Design review: a minibinder for the PUA domain of archaeosine synthase

The target is the PUA domain of archaeosine synthase subunit alpha from Thermoplasma acidophilum. Its site consists mostly of loops, which present backbone groups alongside aromatic, small polar and lysine side chains.

Target sequence: LGKFTINKASADMFIKNGKFLVEIDDFKPTSNVYAMGVVDATEDIRQEDEVVLVHSGEVRGVGIAKMPARAMIELKKGIAVKVR

Starting binder, 93 residues: PVVHQVALRRSPSDEVLDRRMQEIIERLLGPPLGGAPEIEEGDDPDVREIAVEADDHVLAVEFDRRTRTVTVQSNVPGVTPARVDAVVRDVLQ

Backbone model:
């Protein structure tokens, strides 16, 4: 796959459409977001999808999902998102 | 579960960083989880991460040199934001 770069317009569109979003706690992600740290995730996410990390409507980062949304919600360990 | 970030006044040297991050893990865990800490080979040379995963528990410590910030993520019982803050500052400041 080519490099994925999320700009403001793309991130705003994800938020507006409610797709490919991973809700996290109030922190600035830098490397990995673990599954136990995911508050919510939109159901459309599959492994290796590009996702936007959000908190209270604000973009906190972008990354690659390492598991589908259901796993992010259900698992207590494992990396949910590898942050870019 | 806890995610807590501590901003440092100064970066630890590369020479001692891994040992100090391992010390943070040891202090926060107490008894062994049954898994060995794994240094994560990251795609970003400015970020260092060490994590322990065992059973249903995770304790991950990462340091971002660009922002001088330590991030701790854990669902280990007894790991709280206040305890993370105290341990990280004692070990790295």
């Amino acid at each position: 796959l080519g490099k994925f770069t999320i700009n403001k317009a793309s991130a705003d569109m994800f938020i507006k459409n409610g797709k490919f979003l991973v809700e996290i706690d109030d922190f600035k992600p830098t490397s990995n977001v673990y599954a136990m740290g995911v508050v919510d995730a939109t159901e459309d996410i599959r492994q290796e999808d590009e996702v936007v990390l959000v908190h209270s409507g604000e973009v906190r980062g972008v990354g690659i999902a390492k598991m589908p949304a259901r796993a992010m919600i259900e698992l207590k360990k494992g990396i949910a998102v590898k942050v870019r | 579960p806890v995610v807590h970030q501590v901003a440092l006044r100064r970066s630890p040297s590369d020479e001692v960083l891994d040992r100090r991050m391992q010390e943070i893990i040891e202090r926060l865990l107490g008894p062994p989880l049954g898994g060995a800490p794994e240094i994560e080979e990251g795609d970003d040379p400015d970020v260092r991460e060490i994590a322990v995963e065992a059973d249903d528990h995770v304790l991950a410590v990462e340091f971002d040199r660009r922002t001088r910030t330590v991030t701790v993520q854990s669902n280990v019982p007894g790991v709280t934001p206040a305890r993370v803050d105290a341990v990280v500052r004692d070990v790295l400041q």

The starting binder meets the site mainly with its strands, contacting target Phe27 and Lys28, much of the stretch from Thr30 to Met36, and Lys76 and Lys77. All structures and binding outcomes here are computed, and none has been measured. Each variant mutates the baseline, meaning the best binder so far.

Variant 1. D55E lengthens a loop aspartate whose backbone hydrogen-bonds to target Lys77. Once it is introduced, the predicted interaction persists about unaltered, and the baseline stays. Glu55 only grazes that lysine, but the backbone of binder Ala54 takes over the bond, which may explain the tolerance.

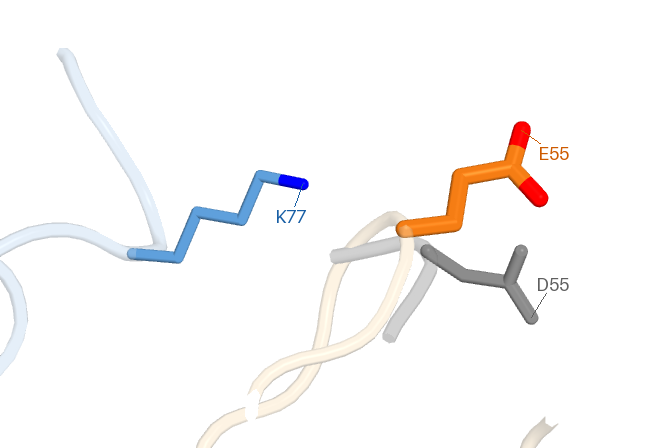
D55E beside target Lys77, with the old side chain gray, the new one orange and the target in blue. Here and below, any dashes link polar atoms that lie close in one sampled model; the text goes by what most predictions agree on, which may be fewer bonds.

Variant 2. D55P puts proline in place of the same aspartate, with its backbone bond to target Lys77. Predicted binding comes out weaker than for the baseline. The bond disappears, and binder Asp56 leaves target Lys76. Proline lacks an amide hydrogen and restricts the backbone, so it may prevent the adjustment that glutamate allows.

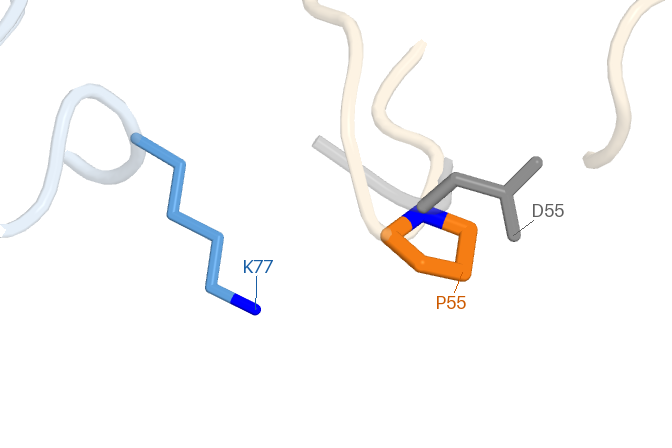
D55P beside target Lys77.

Variant 3. E49L and E62V replace glutamates on strands 2 and 3. Glu49 hydrogen-bonds to target Asn32 and Tyr34, and Glu62 to target Thr30 and the Ser31 backbone. Modelled binding worsens sharply, and the binder cannot be placed reliably. Neither new side chain can hydrogen-bond, a likely cause, though their effects cannot be separated.

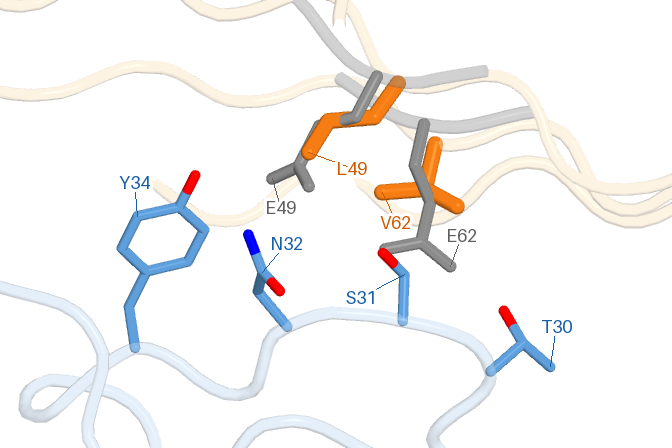
E49L and E62V with target Thr30, Ser31, Asn32 and Tyr34.

Variant 4. Q5P and V58L alter strands 1 and 3. Gln5 rests on target Phe27 and bonds to the Lys28 backbone, while Val58 sits against target Tyr34, Met36 and Lys77. Once both are introduced, the predicted interaction weakens greatly. No dependable binding geometry emerges. Proline may distort the strand, or leucine may crowd a space that suits valine.

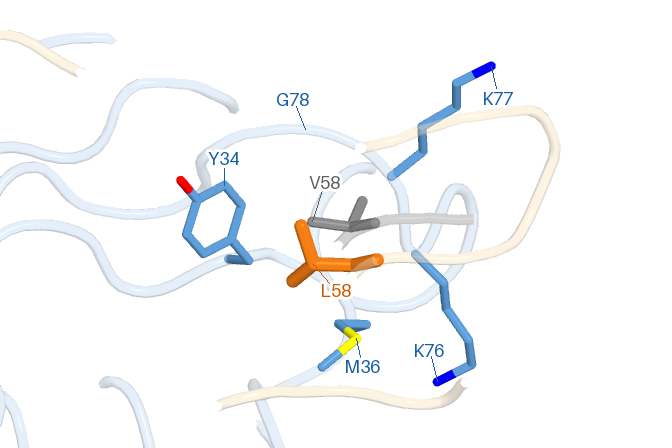
V58L with target Tyr34, Met36, Lys76, Lys77 and Gly78.

Variant 5. E62Q neutralizes the strand 3 glutamate that bonds to target Thr30 and the Ser31 backbone. Computed binding comes out stronger, and this variant becomes the baseline. Gln62 lies against target Ser31 and bonds to the Asn32 backbone. An amide can donate as well as accept hydrogen bonds and costs less to bury than a carboxylate, which probably suits this uncharged stretch of loop.

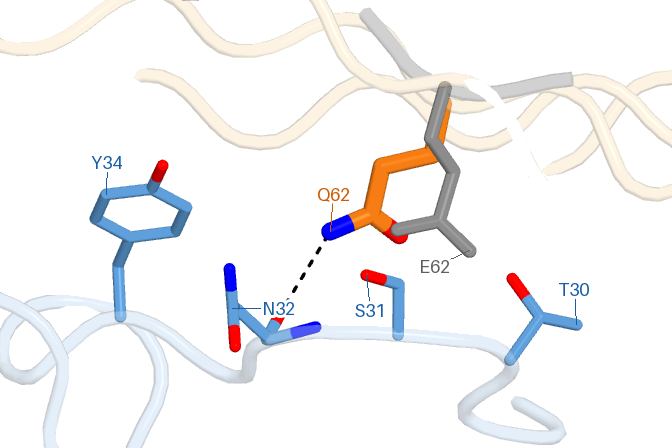
E62Q with target Thr30, Ser31, Asn32 and Tyr34.

Variant 6. P1Y, V47N and E49I change the N-terminus and strand 2. Pro1 brushes target Met36, Val47 brushes target Thr30 and Ser31, and Glu49 now bonds to target Ser31, Asn32 and Tyr34. Predicted binding worsens greatly. Tyr1 gains contact with target Met36 and Gly37, and Asn47 bonds to the target Thr30 backbone, but Ile49 merely rests on target Ser31. Losing the glutamate's hydrogen bonds plausibly outweighs the gains.

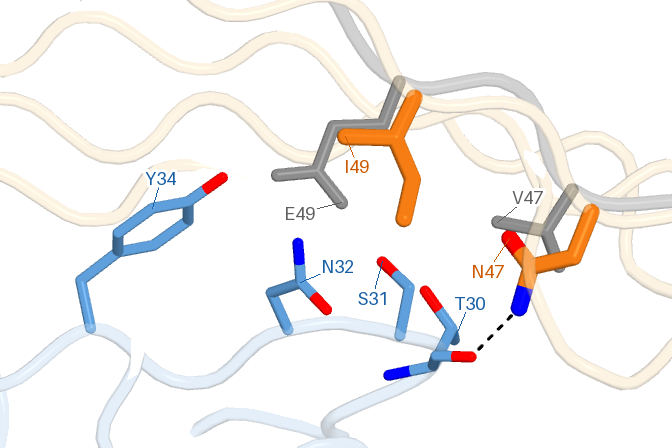
E49I and V47N with target Thr30, Ser31, Asn32 and Tyr34.

Variant 7. E53A on strand 2 and Q62F on strand 3 replace side chains that bond to the target backbone, at Gly78 and Asn32 respectively. Once they are introduced, the modelled interaction weakens sharply. Ala53 has no lasting target contact, and Phe62 leans on target Asn32 and Tyr34. Aromatic packing seems a poor exchange for the polar contacts, although either mutation could be responsible.

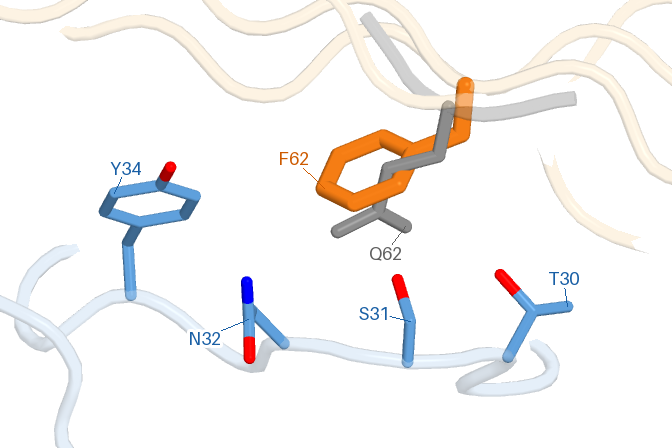
Q62F with target Thr30, Ser31, Asn32 and Tyr34.

Variant 8. A51L and E53D both lie on strand 2, where Ala51 skims target Tyr34 and Glu53 bonds to the target Gly78 backbone. Predicted binding comes out weaker than for the baseline. Leu51 now presses against the tyrosine, while Asp53 loses steady contact. Aspartate may be too short to make the bond, though a cost from leucine cannot be excluded.

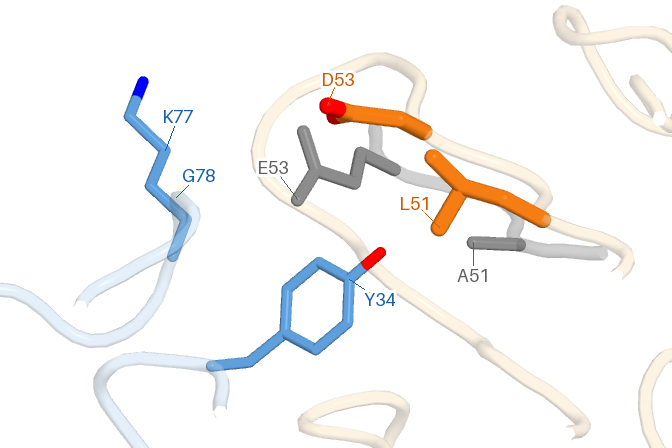
A51L and E53D with target Tyr34, Lys77 and Gly78.

Variant 9. Q73W replaces the strand 4 glutamine that bonds to the backbone of target Asn32 and Tyr34 and touches Met36. Computed binding worsens greatly. Trp73 spreads over target Phe27, Val33, Tyr34 and Met36, but those backbone bonds vanish, as does the one from binder Asn75 to target Lys76. The indole apparently cannot replace the amide's bonding, and its bulk may displace neighbours.

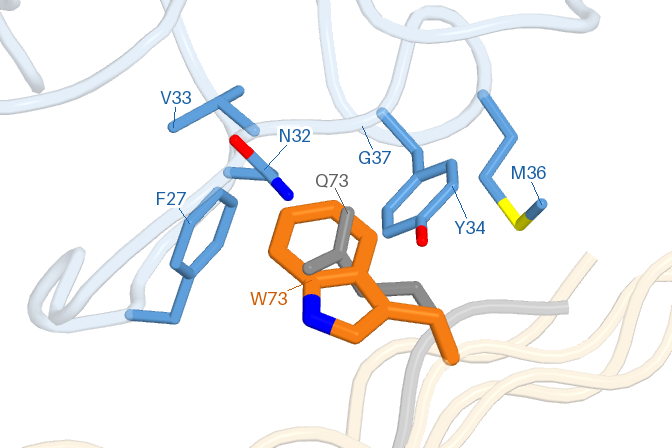
Q73W with target Phe27, Asn32, Val33, Tyr34, Met36 and Gly37.

Variant 10. R19E in helix 1, P37A in a loop and H57V on strand 3 change residues with no persistent target contact. Once they are introduced, the predicted interaction strengthens, and all three join the baseline. The new residues also stay off the target. However, binder Asp56 trades contact with target Lys76 for a salt bridge to Lys77, and binder Pro1 and Gln73 settle against target Met36 and Tyr34 respectively. The benefit looks indirect, perhaps through valine's preference for strands, but no single mutation can be credited.

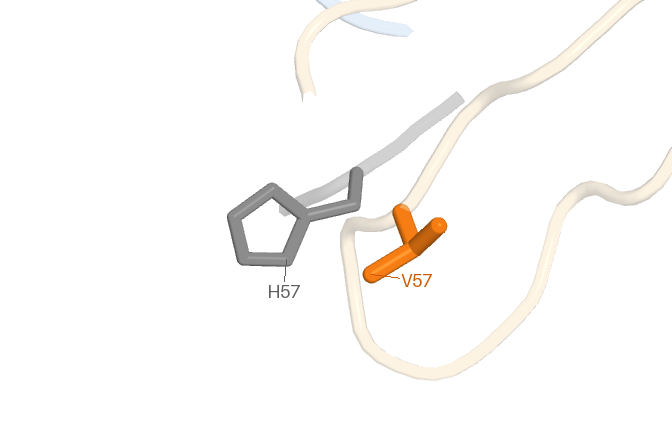
H57V, with no target residue near enough to draw.

Variant 11. Q5P, E53D and T71A span strands 1, 2 and 4. Gln5 contacts target Phe27 and Lys28, Glu53 now rests on target Tyr34, and Thr71 grazes target Phe27 and Thr30. Modelled binding comes out far weaker than for the baseline. Asp53 keeps the tyrosine contact, but Pro5 and Ala71 disengage, and binder Asp43 loses a salt bridge to target Lys82. Proline in a strand is again a suspect, though it is not tested alone.

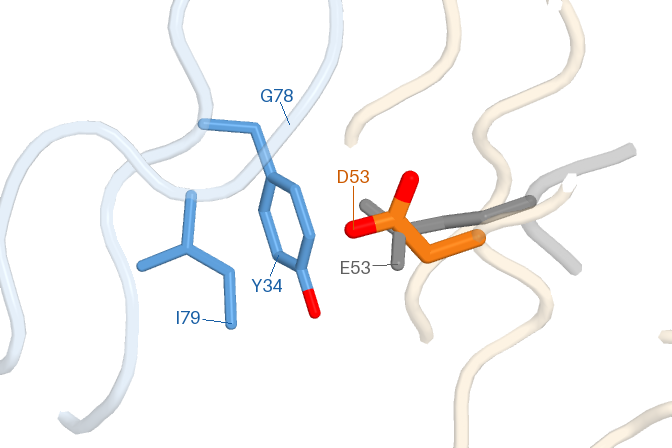
E53D with target Tyr34, Gly78 and Ile79.

Variant 12. V3L, A60M and Q73F enlarge residues on strands 1, 3 and 4. Val3 touches target Phe27, Ala60 touches target Tyr34, and Gln73 bonds to the target backbone at Asn32 and Tyr34. Predicted binding worsens sharply, leaving the arrangement of the complex uncertain. Overfilling the interface and removing the glutamine's bonds are both plausible causes.

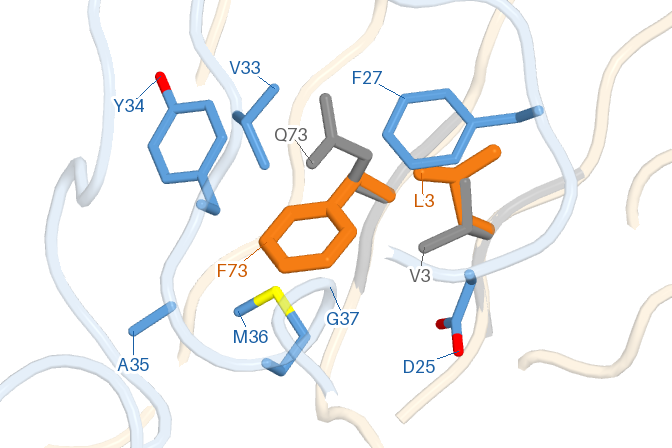
Q73F and V3L, overlaid on the earlier design's pose, with target Asp25, Phe27, Val33, Tyr34, Ala35, Met36 and Gly37.

Variant 13. A51P and E53Q alter strand 2, where Ala51 lightly touches target Tyr34 and Glu53 lies against it. Once both are introduced, the computed interaction weakens greatly. Pro51 still skims the ring, while Gln53 leaves it and only brushes target Gly78. Proline may disrupt strand pairing, and the lost charge could also matter.

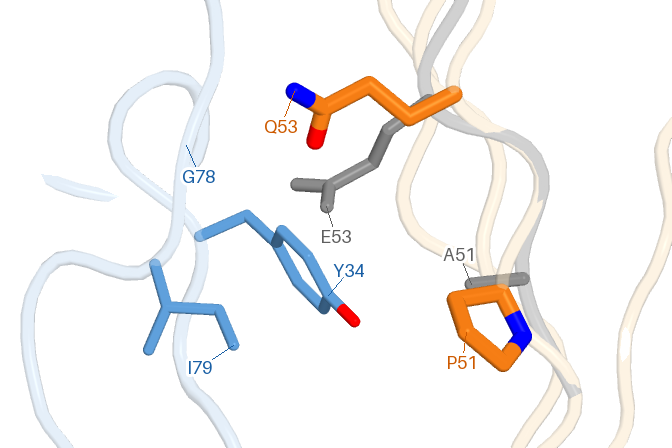
A51P and E53Q with target Tyr34, Gly78 and Ile79.

Variant 14. G42S changes a loop residue with no stable target contact, and D64L replaces a strand 3 aspartate lying against target Thr30. Predicted binding comes out stronger, and both mutations enter the baseline. Ser42 remains off the interface. Leu64 keeps the contact with target Thr30, which also gains packing from binder Thr69 and a hydrogen bond from binder Thr71. Leucine probably suits the threonine's methyl group better than a carboxylate does, although serine may contribute indirectly.

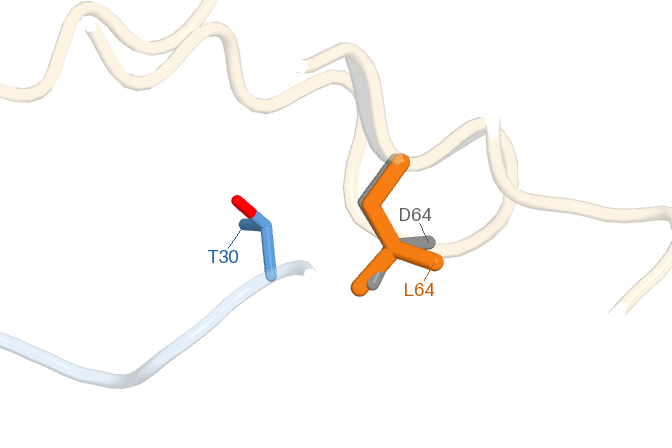
D64L beside target Thr30.

Variant 15. V3R puts arginine on strand 1, where valine sits against target Phe27. Modelled binding worsens greatly, and no trustworthy placement of the binder results. A long, charged side chain is probably ill suited to this close contact with an aromatic ring.

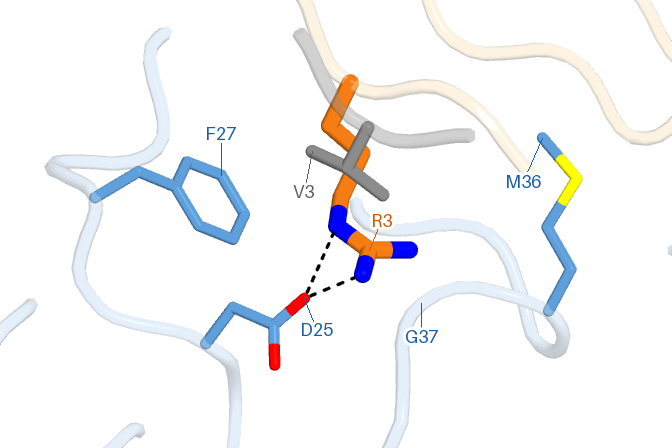
V3R with target Asp25, Phe27, Met36 and Gly37.

Variant 16. E49T and E53I replace strand 2 glutamates. Glu49 bonds to target Ser31, Asn32 and Tyr34, and Glu53 rests on that tyrosine. Once both are introduced, the predicted interaction weakens sharply. The complex is too uncertain for contacts to be read, but threonine is probably too short to maintain the Glu49 network.

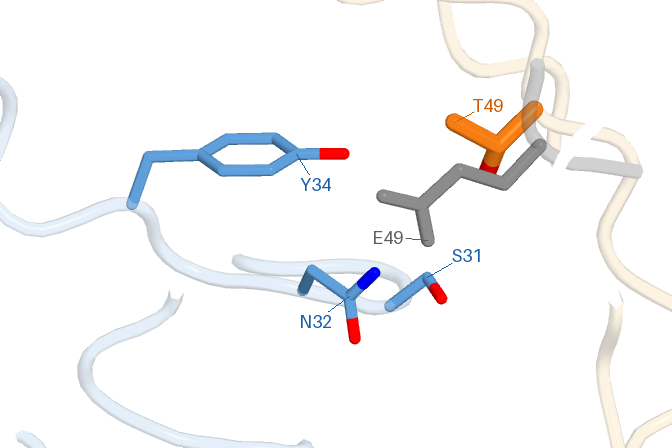
E49T with target Ser31, Asn32 and Tyr34.

Variant 17. E53I alone replaces the glutamate resting on target Tyr34. Computed binding comes out weaker than for the baseline. Ile53 still touches the ring, while binder Gln62 loses its bond to the target Ser31 backbone. Packing alone seems insufficient here, though the contacts do not clearly show why. The milder loss suggests that E49T adds a cost of its own in variant 16.

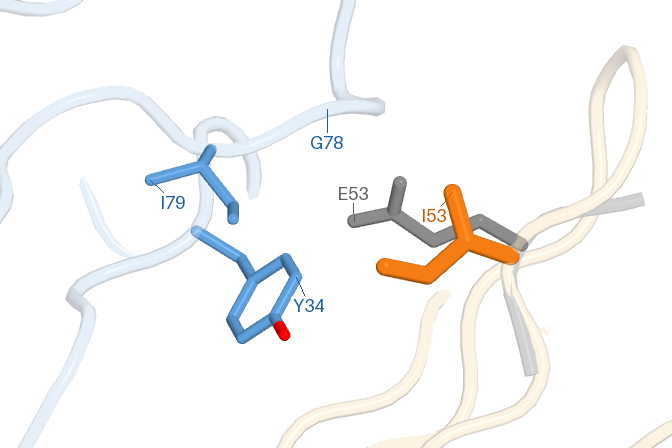
E53I with target Tyr34, Gly78 and Ile79.

Variant 18. Q5E and N75D turn amides into acids. Gln5 on strand 1 touches target Phe27 and bonds to the Lys28 backbone, while loop residue Asn75 touches target Met36 and bonds to the Lys76 backbone. Predicted binding worsens greatly. Glu5 retains its contacts, but Asp75 loses the backbone bond, and the salt bridge from binder Asp56 to target Lys77 breaks. Aspartate's inability to donate a hydrogen bond may be responsible, though added charge at position 5 could contribute.

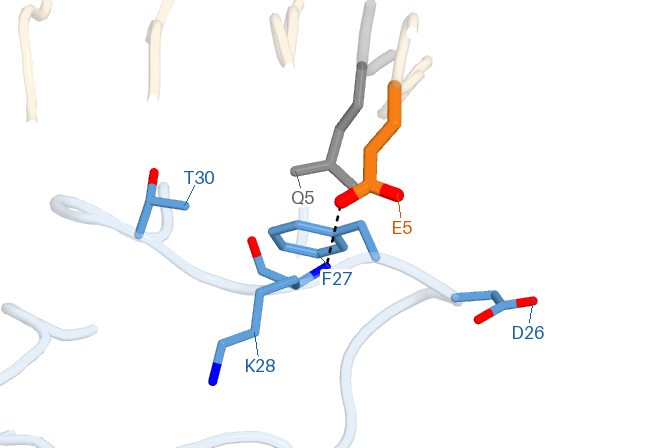
Q5E with target Asp26, Phe27, Lys28 and Thr30.

The best design overall is variant 14, which carries R19E, P37A, G42S, H57V, E62Q and D64L. Its predicted binding is far stronger than that of the start, and its interface is modelled with confidence.

Final sequence: PVVHQVALRRSPSDEVLDERMQEIIERLLGPPLGGAAEIEESDDPDVREIAVEADDVVLAVQFLRRTRTVTVQSNVPGVTPARVDAVVRDVLQ

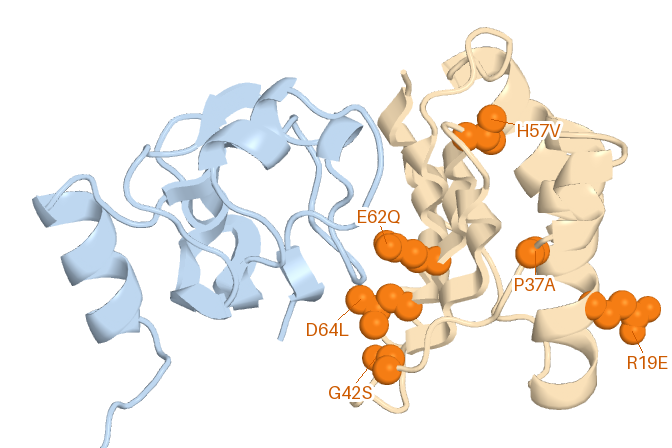
The final complex, with the target pale blue, the binder pale orange and side chains that differ from the start as orange spheres.

The predictions favor a binder that meets the target loop from Thr30 to Tyr34 with long polar side chains. Binder Glu49 bonds to target Ser31, Asn32 and Tyr34, while binder Gln62 and Gln73 engage the loop's backbone. Single mutations support glutamine over glutamate at position 62 and over tryptophan at 73. The case for Glu49 rests on combined mutations.

Around this polar core, the predictions favor compact nonpolar residues: binder Val3 against target Phe27, and binder Val58 and Ala60 against target Tyr34. Leucine at binder position 64 appears to suit target Thr30. They also favor keeping binder Glu53 and, less certainly, the amides of Gln5 and Asn75, with Asp56 available to pair with target Lys77.

The changes to avoid, on this computed evidence, are proline in the contacting strands or at binder position 55, arginine at position 3, and hydrophobic replacements for the core hydrogen-bonding residues, even when they add packing.